# Designing a nanobody against the PanD regulatory factor

The target, a bacterial PanD regulatory factor or one domain of it: MDITIVQAKPVDAEDILLLQQMAYQSEALLYQDDSIPALQQTLESLRAQFTNTLLLKASLAEGRIVGSVRGHVVGNTCHVGRLIVHPNFQRRGIGSDLLNALERQFPDITRFELFTGHKSAGNLRLYRRHGYQEYRREPIHAGLTMIYLEKHQTRT

The starting binder, a nanobody: QVQLVESGGGLVQAGGSLRLSCAASGFTVRTWILYWYRQAPGKEREWVAAILPYTDRTRYADSVKGRFTISRDNAKNTVYLQMNSLKPEDTAVYYCNVADPDSPFGDRYYWGQGTQVTVSA

Backbone model:
Amino acid sequence: MDITIVQAKPVDAEDILLLQQMAYQSEALLYQDDSIPALQQTLESLRAQFTNTLLLKASLAEGRIVGSVRGHVVGNTCHVGRLIVHPNFQRRGIGSDLLNALERQFPDITRFELFTGHKSAGNLRLYRRHGYQEYRREPIHAGLTMIYLEKHQTRT
Amino acid sequence: QVQLVESGGGLVQAGGSLRLSCAASGFTVRTWILYWYRQAPGKEREWVAAILPYTDRTRYADSVKGRFTISRDNAKNTVYLQMNSLKPEDTAVYYCNVADPDSPFGDRYYWGQGTQVTVSA
């Protein structure tokens, strides 16, 4: 299966938002909460993010977007967010490829940071395999603790 | 800077009513997800209610459905929790909590300092 990872453009926003909504349904069920922020983003908001955030898309040969990730740089830290893979295309290394591709876009960045819920076992396994380490926890409520992870890199 | 200030807590008899307010600054309550949480002594913090951005759709914990109503006033940039038919088990510190669904940093939650509600038998 051939996957192409390139920078997304504003014209991709609607497809990425639909993918985001689909991919976060399992998180909503896991935490019994369909009010999670990832399900509330508007198309207008996503389009606006292209001005200050790098978005990547993973596309099949026919152009269908099946994955995405975002990076937002502040100082020496890239904040990685919204790493999503279409449910029918998971467990094929697409999430790993997206994360690697994003990190390669920032060779001068010394720190990458991201977070996920404590029950999101698949996400935690993926990030740990990529060298991310937990550095902080933030309890939100009995059903949700946010786990913050970071990865340091040496400039090459 | 996001700031949240809760008010309206106090001592009330069982069966009574209170209205909590959360005055917000640094963001617009219309466009963010707005929550109420509570924490009773010796217990973990629990979710009470949510109101979604733009659409005014609401969500409630089972323990408060039919008794509590979350709302917002966009002109006053304020979130409310109307609490009716109060029970001693509603005794807790109530927290206003908000999240920006459009944050480039992902899901960040902001908390107020809380307001005490005490329901006596």

Numbering runs sequentially along each chain, not by an antibody scheme. All structures and effects on binding here come from computation, not experiment.

The binder's CDR1 and CDR2 loops meet the target from Asp34 to Thr42. CDR3 reaches target helices at Pro37, Ser45 and Gln49, and strands at His72, His79 and Phe115. The binder's framework lies against target Ile140, His141 and Ala142.

Each candidate swaps binder residues in the parent sequence, the best design so far, and is compared with it.

## Aspartate 100 to asparagine

Binder Asp100, in CDR3, only grazes target Pro37. What will removing its charge do to target engagement?

Probably nothing: the prediction is level, and the parent sequence stays. Asn100 holds no steady contact, so the charge appears to matter little here.

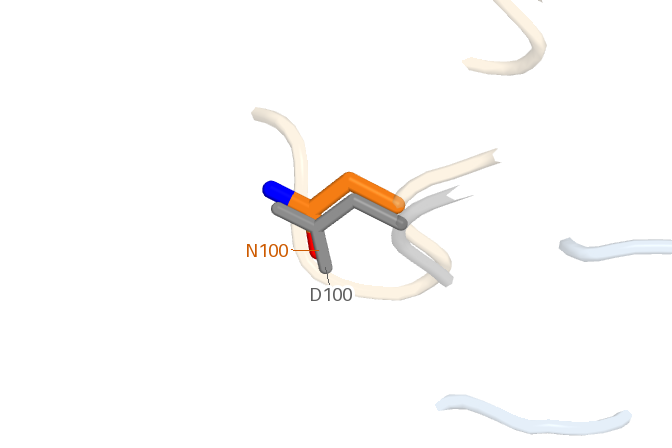
Aspartate 100 to asparagine, with the old side chain gray and the new orange; target residues, blue in these close-ups, are too distant to appear. The close-ups each come from a single predicted structure, whose polar contacts are dashed; the discussion ignores those that don't recur across predictions.

## Aspartate 102 to asparagine, phenylalanine 105 to tyrosine, arginine 108 to lysine

In CDR3, Asp102 hydrogen-bonds to target Ser45 and, through its backbone, Gln49. Phe105 rests on target His72, Val74 and His79, while Arg108 brushes His79 and Glu113. True or false: this candidate would outbind its parent?

False; they are predicted to tie, so the swaps are dropped. Asn102 keeps both bonds, adds one to the target's Thr42 backbone and touches Gln41. Tyr105 keeps the same partners, and Lys108 skims target Phe115. Similar shapes seem to do similar jobs.

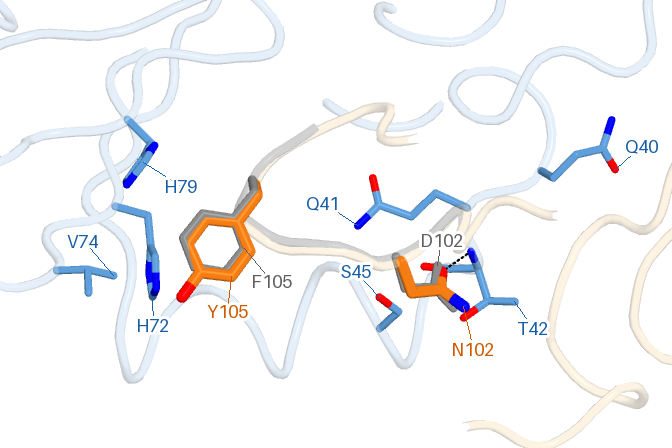
Aspartate 102 to asparagine and phenylalanine 105 to tyrosine, with target Thr42, Ser45, His72 and His79.

## Aspartate 100 to glutamate, proline 104 to glycine

Binder Asp100 is barely in reach of target Pro37, and Pro104 leans on target His72. Should this pair go into affinity maturation?

No; predicted binding falls sharply, and no reliable complex emerges. Glycine removes a contact and loosens the loop, a plausible cost, though the longer glutamate may contribute.

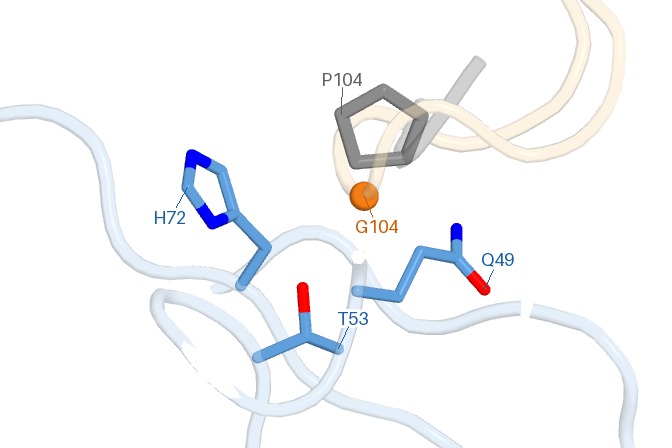
Proline 104 to glycine, with target Gln49, Thr53 and His72.

## Leucine 52 to alanine, proline 101 to asparagine

Leu52 in CDR2 sits against target Ser35 and Gln40, and Pro101 in CDR3 against Pro37 and Gln40. How will engagement respond?

It is predicted to be far weaker, with no dependable placement of the binder. Both swaps remove nonpolar surface around target Gln40, and either could be responsible.

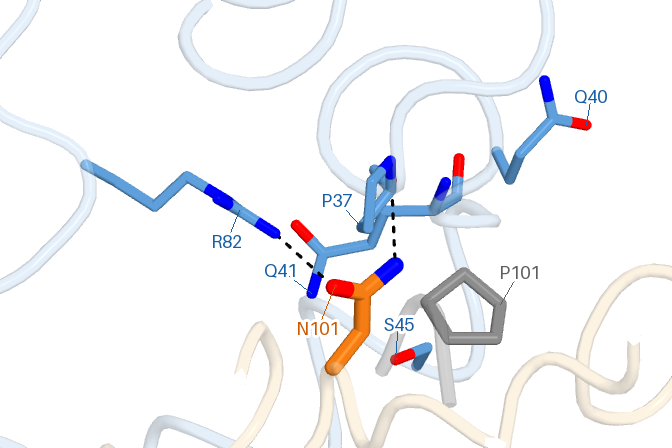
Proline 101 to asparagine, with target Pro37, Gln40 and Arg82.

## Arginine 59 to asparagine

Arg59 in CDR2 forms a salt bridge with target Asp34. Would this variant outperform the parent sequence?

No, it is predicted to bind far worse, and its position becomes uncertain. Asparagine is short and neutral, so the lost charge pairing is the likely cause.

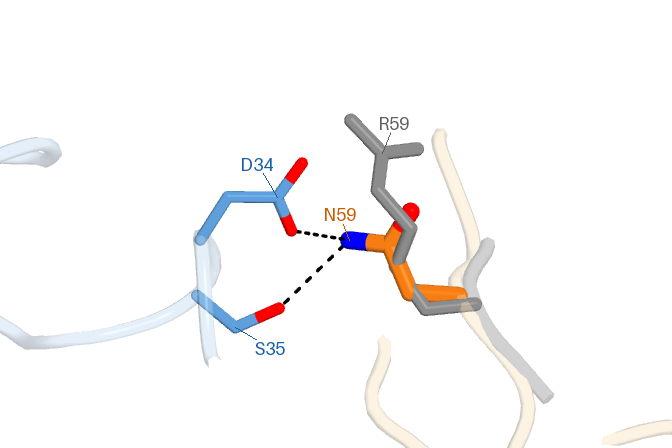
Arginine 59 to asparagine, with target Asp34 and Ser35.

## Aspartate 102 to tyrosine, aspartate 107 to proline

Binder Asp102 bonds to target Ser45 and Gln49. Asp107 pairs with target Arg82 and touches Pro37 and Phe115. Are these swaps worth taking forward?

No; they are expected to undermine binding badly, and no trustworthy structure results. Tyrosine may crowd a small polar site, while proline cannot make a salt bridge. Their effects cannot be separated.

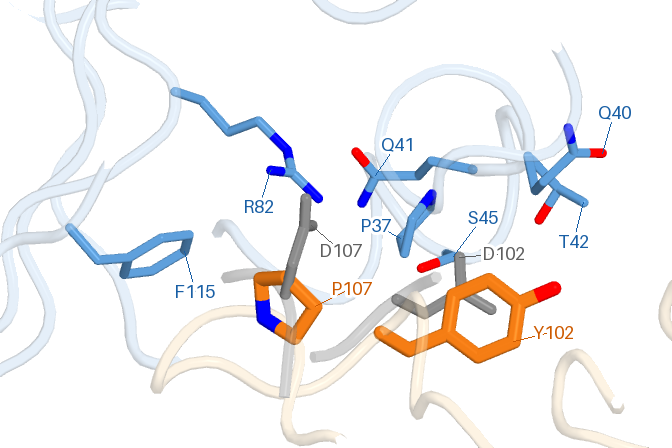
Aspartate 102 to tyrosine and aspartate 107 to proline, with target Ser45, Arg82 and Phe115.

## Arginine 59 to valine, phenylalanine 105 to glutamine, glycine 106 to proline

Binder Arg59 pairs with target Asp34, Phe105 covers His72, Val74 and His79, and Gly106 just reaches Phe115. What do you expect for engagement?

The prediction is much weaker engagement, without a settled pose. Losing Arg59 could suffice, given the asparagine result, so this says little about the other swaps.

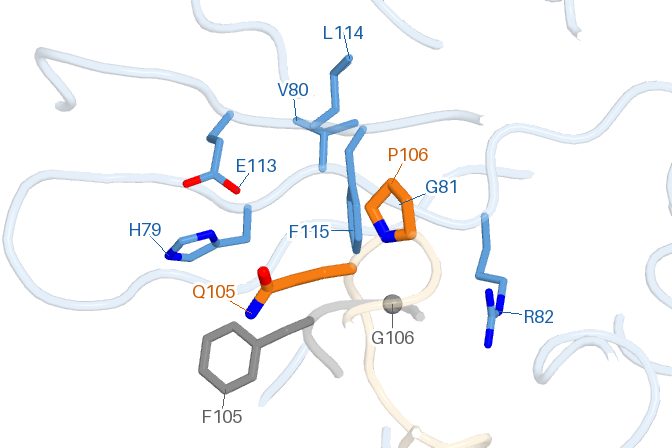
Phenylalanine 105 to glutamine and glycine 106 to proline, with target His79, Glu113 and Phe115.

## Glycine 106 to methionine

Binder Gly106 has only a glancing contact with target Phe115. True or false: methionine here would improve binding?

False; predicted binding is weaker. No reliable pose shows why, but a long, flexible side chain may fit poorly against the target's strands.

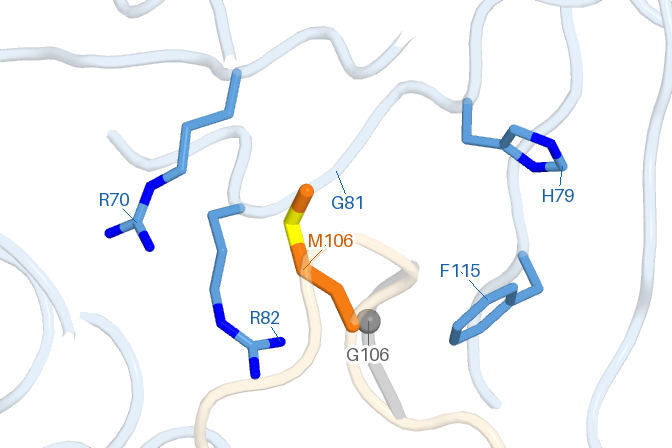
Glycine 106 to methionine, with target His79, Arg82 and Phe115.

## Isoleucine 33 to phenylalanine

Ile33 in CDR1 nestles against target Pro37 and Gln40. Does this swap belong in the next design?

No; it lowers predicted binding and leaves the docking uncertain. The aromatic ring may be too bulky beside this helix.

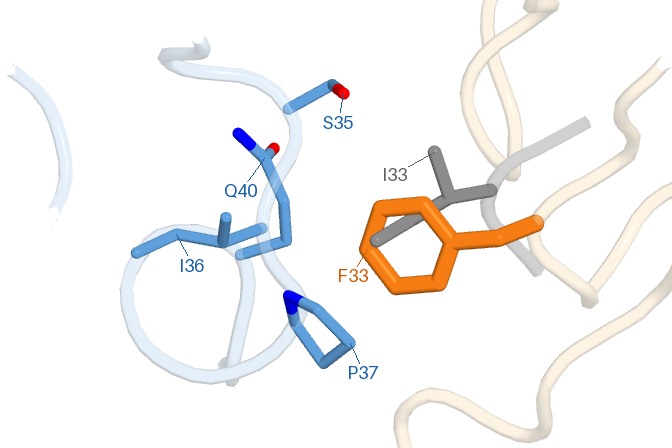
Isoleucine 33 to phenylalanine, with target Pro37 and Gln40.

## Alanine 99 to valine

Ala99 in CDR3 lightly touches target Pro37. What will a larger side chain do to engagement?

Little change is predicted, and the parent sequence stays. Val99 does settle against Pro37, but that small extra contact apparently adds little.

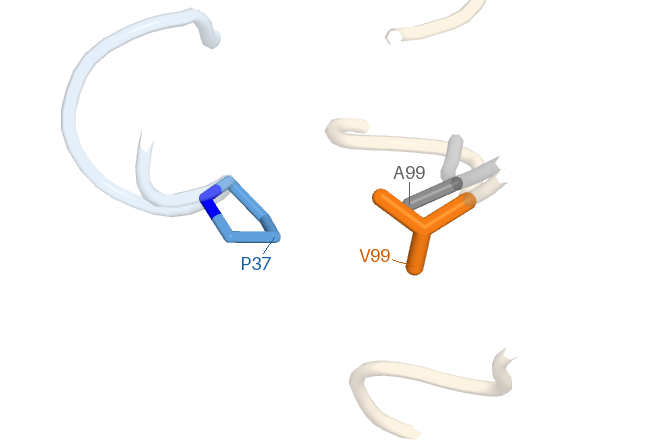
Alanine 99 to valine, with target Pro37.

## Proline 101 to tyrosine, tyrosine 109 to phenylalanine

Binder Pro101 contacts target Pro37 and Gln40, and Tyr109 lies on target Ile140. Would this candidate beat its parent?

No, it is predicted to fall far short, with no convincing complex. Position 109 loses only a hydroxyl, so replacing the compact, rigid proline is the likelier cause, though it is not tested alone.

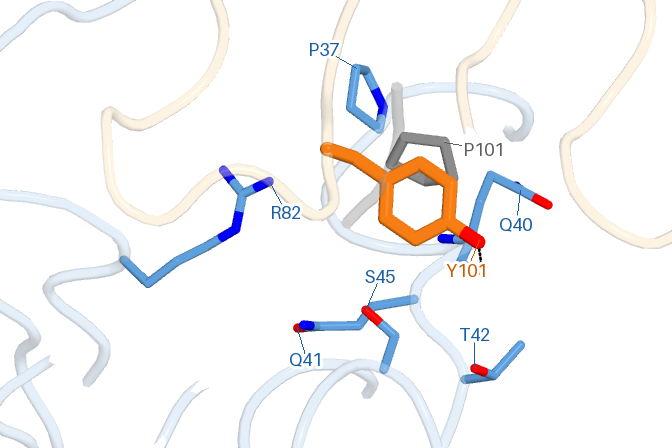
Proline 101 to tyrosine, with target Pro37, Gln40 and Ser45.

## Proline 53 to serine, proline 104 to aspartate

Pro53 in CDR2 touches target Gln40, and Pro104 touches target His72. Should these swaps go into affinity maturation?

No; modelled binding declines and the pose is unresolved. Each trades a nonpolar ring for a small polar group, so lost packing at either site could explain it.

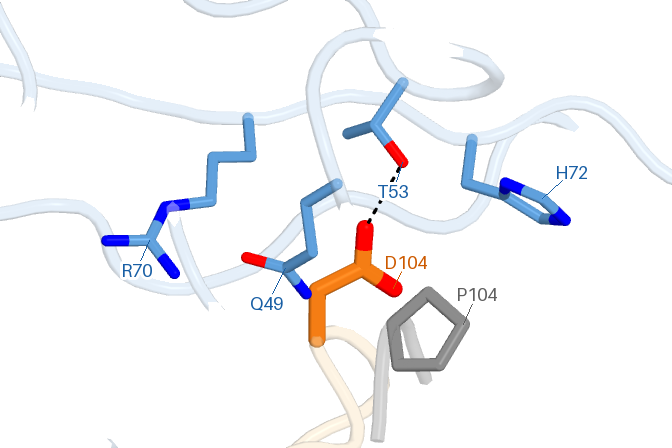
Proline 104 to aspartate, with target Thr53, Arg70 and His72.

## Proline 104 to phenylalanine, glycine 106 to proline, arginine 108 to leucine

Binder Pro104 rests on target His72. Gly106 brushes target Phe115, and Arg108 brushes His79 and Glu113. What follows for engagement?

It is predicted to strengthen, and this candidate becomes the parent sequence. Phe104 spreads across target Thr53, Arg70, His72, His79, Val80 and Gly81. Pro106 meets target His79, Glu113 and Tyr148, and Leu108 meets Pro37 and Phe115.

Binder Asp102 gains a hydrogen bond to target Gln41, and the Ser103 backbone gains one to Arg82. Some packing is lost: binder Asp102, Phe105 and Asp107 ease off Ser45, Val74 and Pro37, respectively. Broader nonpolar coverage of the strands probably outweighs this, but no single swap can claim the gain.

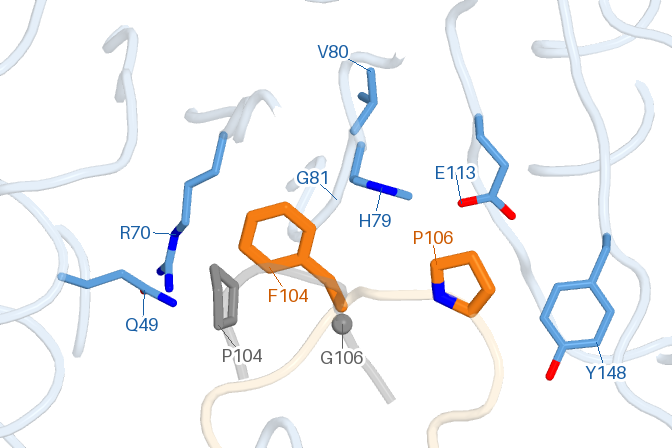
Proline 104 to phenylalanine and glycine 106 to proline, with target Arg70, His79, Glu113 and Tyr148.

## Leucine 34 to asparagine, aspartate 100 to asparagine

Leu34 in CDR1 has no steady target contact, and Asp100 grazes target Pro37. True or false: this pair would outperform the parent sequence?

True, according to the prediction, and both swaps are kept. Asn34 remains out of steady contact and Asn100 still only grazes Pro37, so contacts do not explain the gain. Asn100 alone was neutral, but in a different parent.

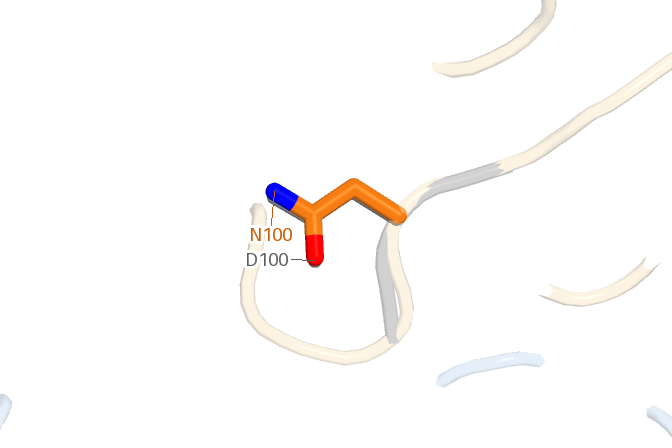
Aspartate 100 to asparagine, with no target residue near enough to draw.

## Isoleucine 33 to valine

Binder Ile33 still presses on target Pro37 and Gln40. Should this swap be taken forward?

Yes; it boosts predicted binding and joins the parent sequence. Val33 keeps only the Gln40 contact. Binder Ala99 and Tyr109 now settle on target Pro37, while Leu108 leaves it. A smaller side chain may let the loops seat better, consistent with the decline seen for phenylalanine.

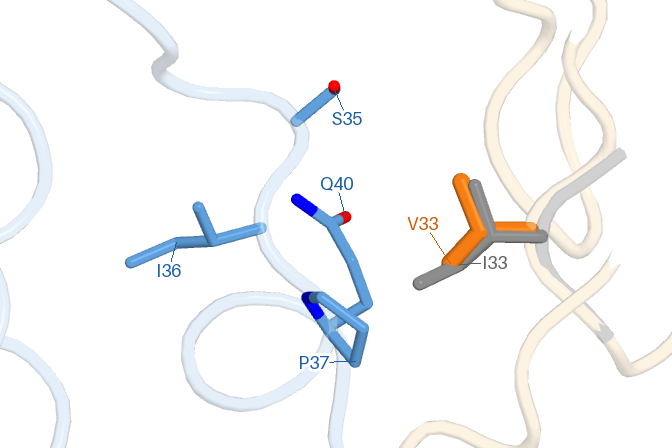
Isoleucine 33 to valine, with target Pro37 and Gln40.

## Tyrosine 35 to serine, proline 53 to serine, aspartate 102 to serine

Binder Tyr35 hydrogen-bonds to the target's Ser35 backbone, Pro53 touches Gln40, and Asp102 bonds to Ser45 and Gln49. How will three serines affect engagement?

It is predicted to drop steeply, with no credible pose, so the parent sequence stands. Serine may be too short to preserve these contacts, though the blame cannot be divided.

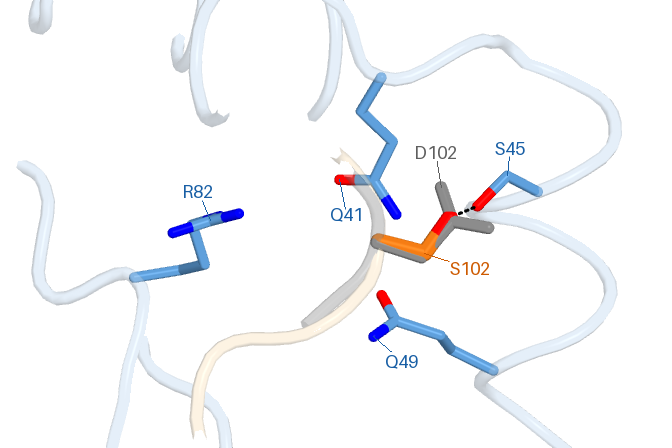
Aspartate 102 to serine, with target Gln41, Ser45 and Gln49.

## The resulting design

The best design overall: QVQLVESGGGLVQAGGSLRLSCAASGFTVRTWVNYWYRQAPGKEREWVAAILPYTDRTRYADSVKGRFTISRDNAKNTVYLQMNSLKPEDTAVYYCNVANPDSFFPDLYYWGQGTQVTVSA

It carries Val33, Asn34, Asn100, Phe104, Pro106 and Leu108. Its modelled interface is confident, and its predicted binding is far better than the starting binder's.

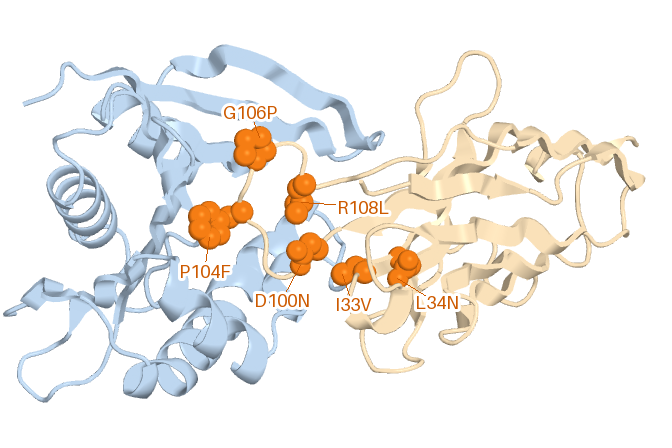
The whole final complex, with the target pale blue, the binder pale orange and changed side chains as orange spheres.

## What this target wants

Around target Pro37 and Gln40, the predictions favor compact nonpolar side chains: valine at binder position 33, alongside the retained Leu52, Pro53 and Pro101. Across the target's strands, they favor aromatic rings at 104 and 105 with Pro106 and Leu108, a combination supported only as a group.

Among polar contacts, the clearest case is for keeping binder Arg59 opposite target Asp34. The favored design also keeps Tyr35 bonded to the target's Ser35 backbone, and Asp102, where asparagine seems tolerated, bonded to Ser45. The backbones of binder Pro101 and Ser103 bond to target Arg82. Binder Asp107 ends up paired with target Arg136 rather than Arg82, despite the like charge of nearby Glu138. Binder Tyr109, Trp111 and other framework residues cover target Ile140 to Ala142.

The predictions argue against neutralizing position 59, a bulky ring at 33 and methionine at 106. Less certainly, since these swaps come in groups, they disfavor glycine or aspartate at 104, replacing Pro53 or Pro101, and tyrosine or serine at 102.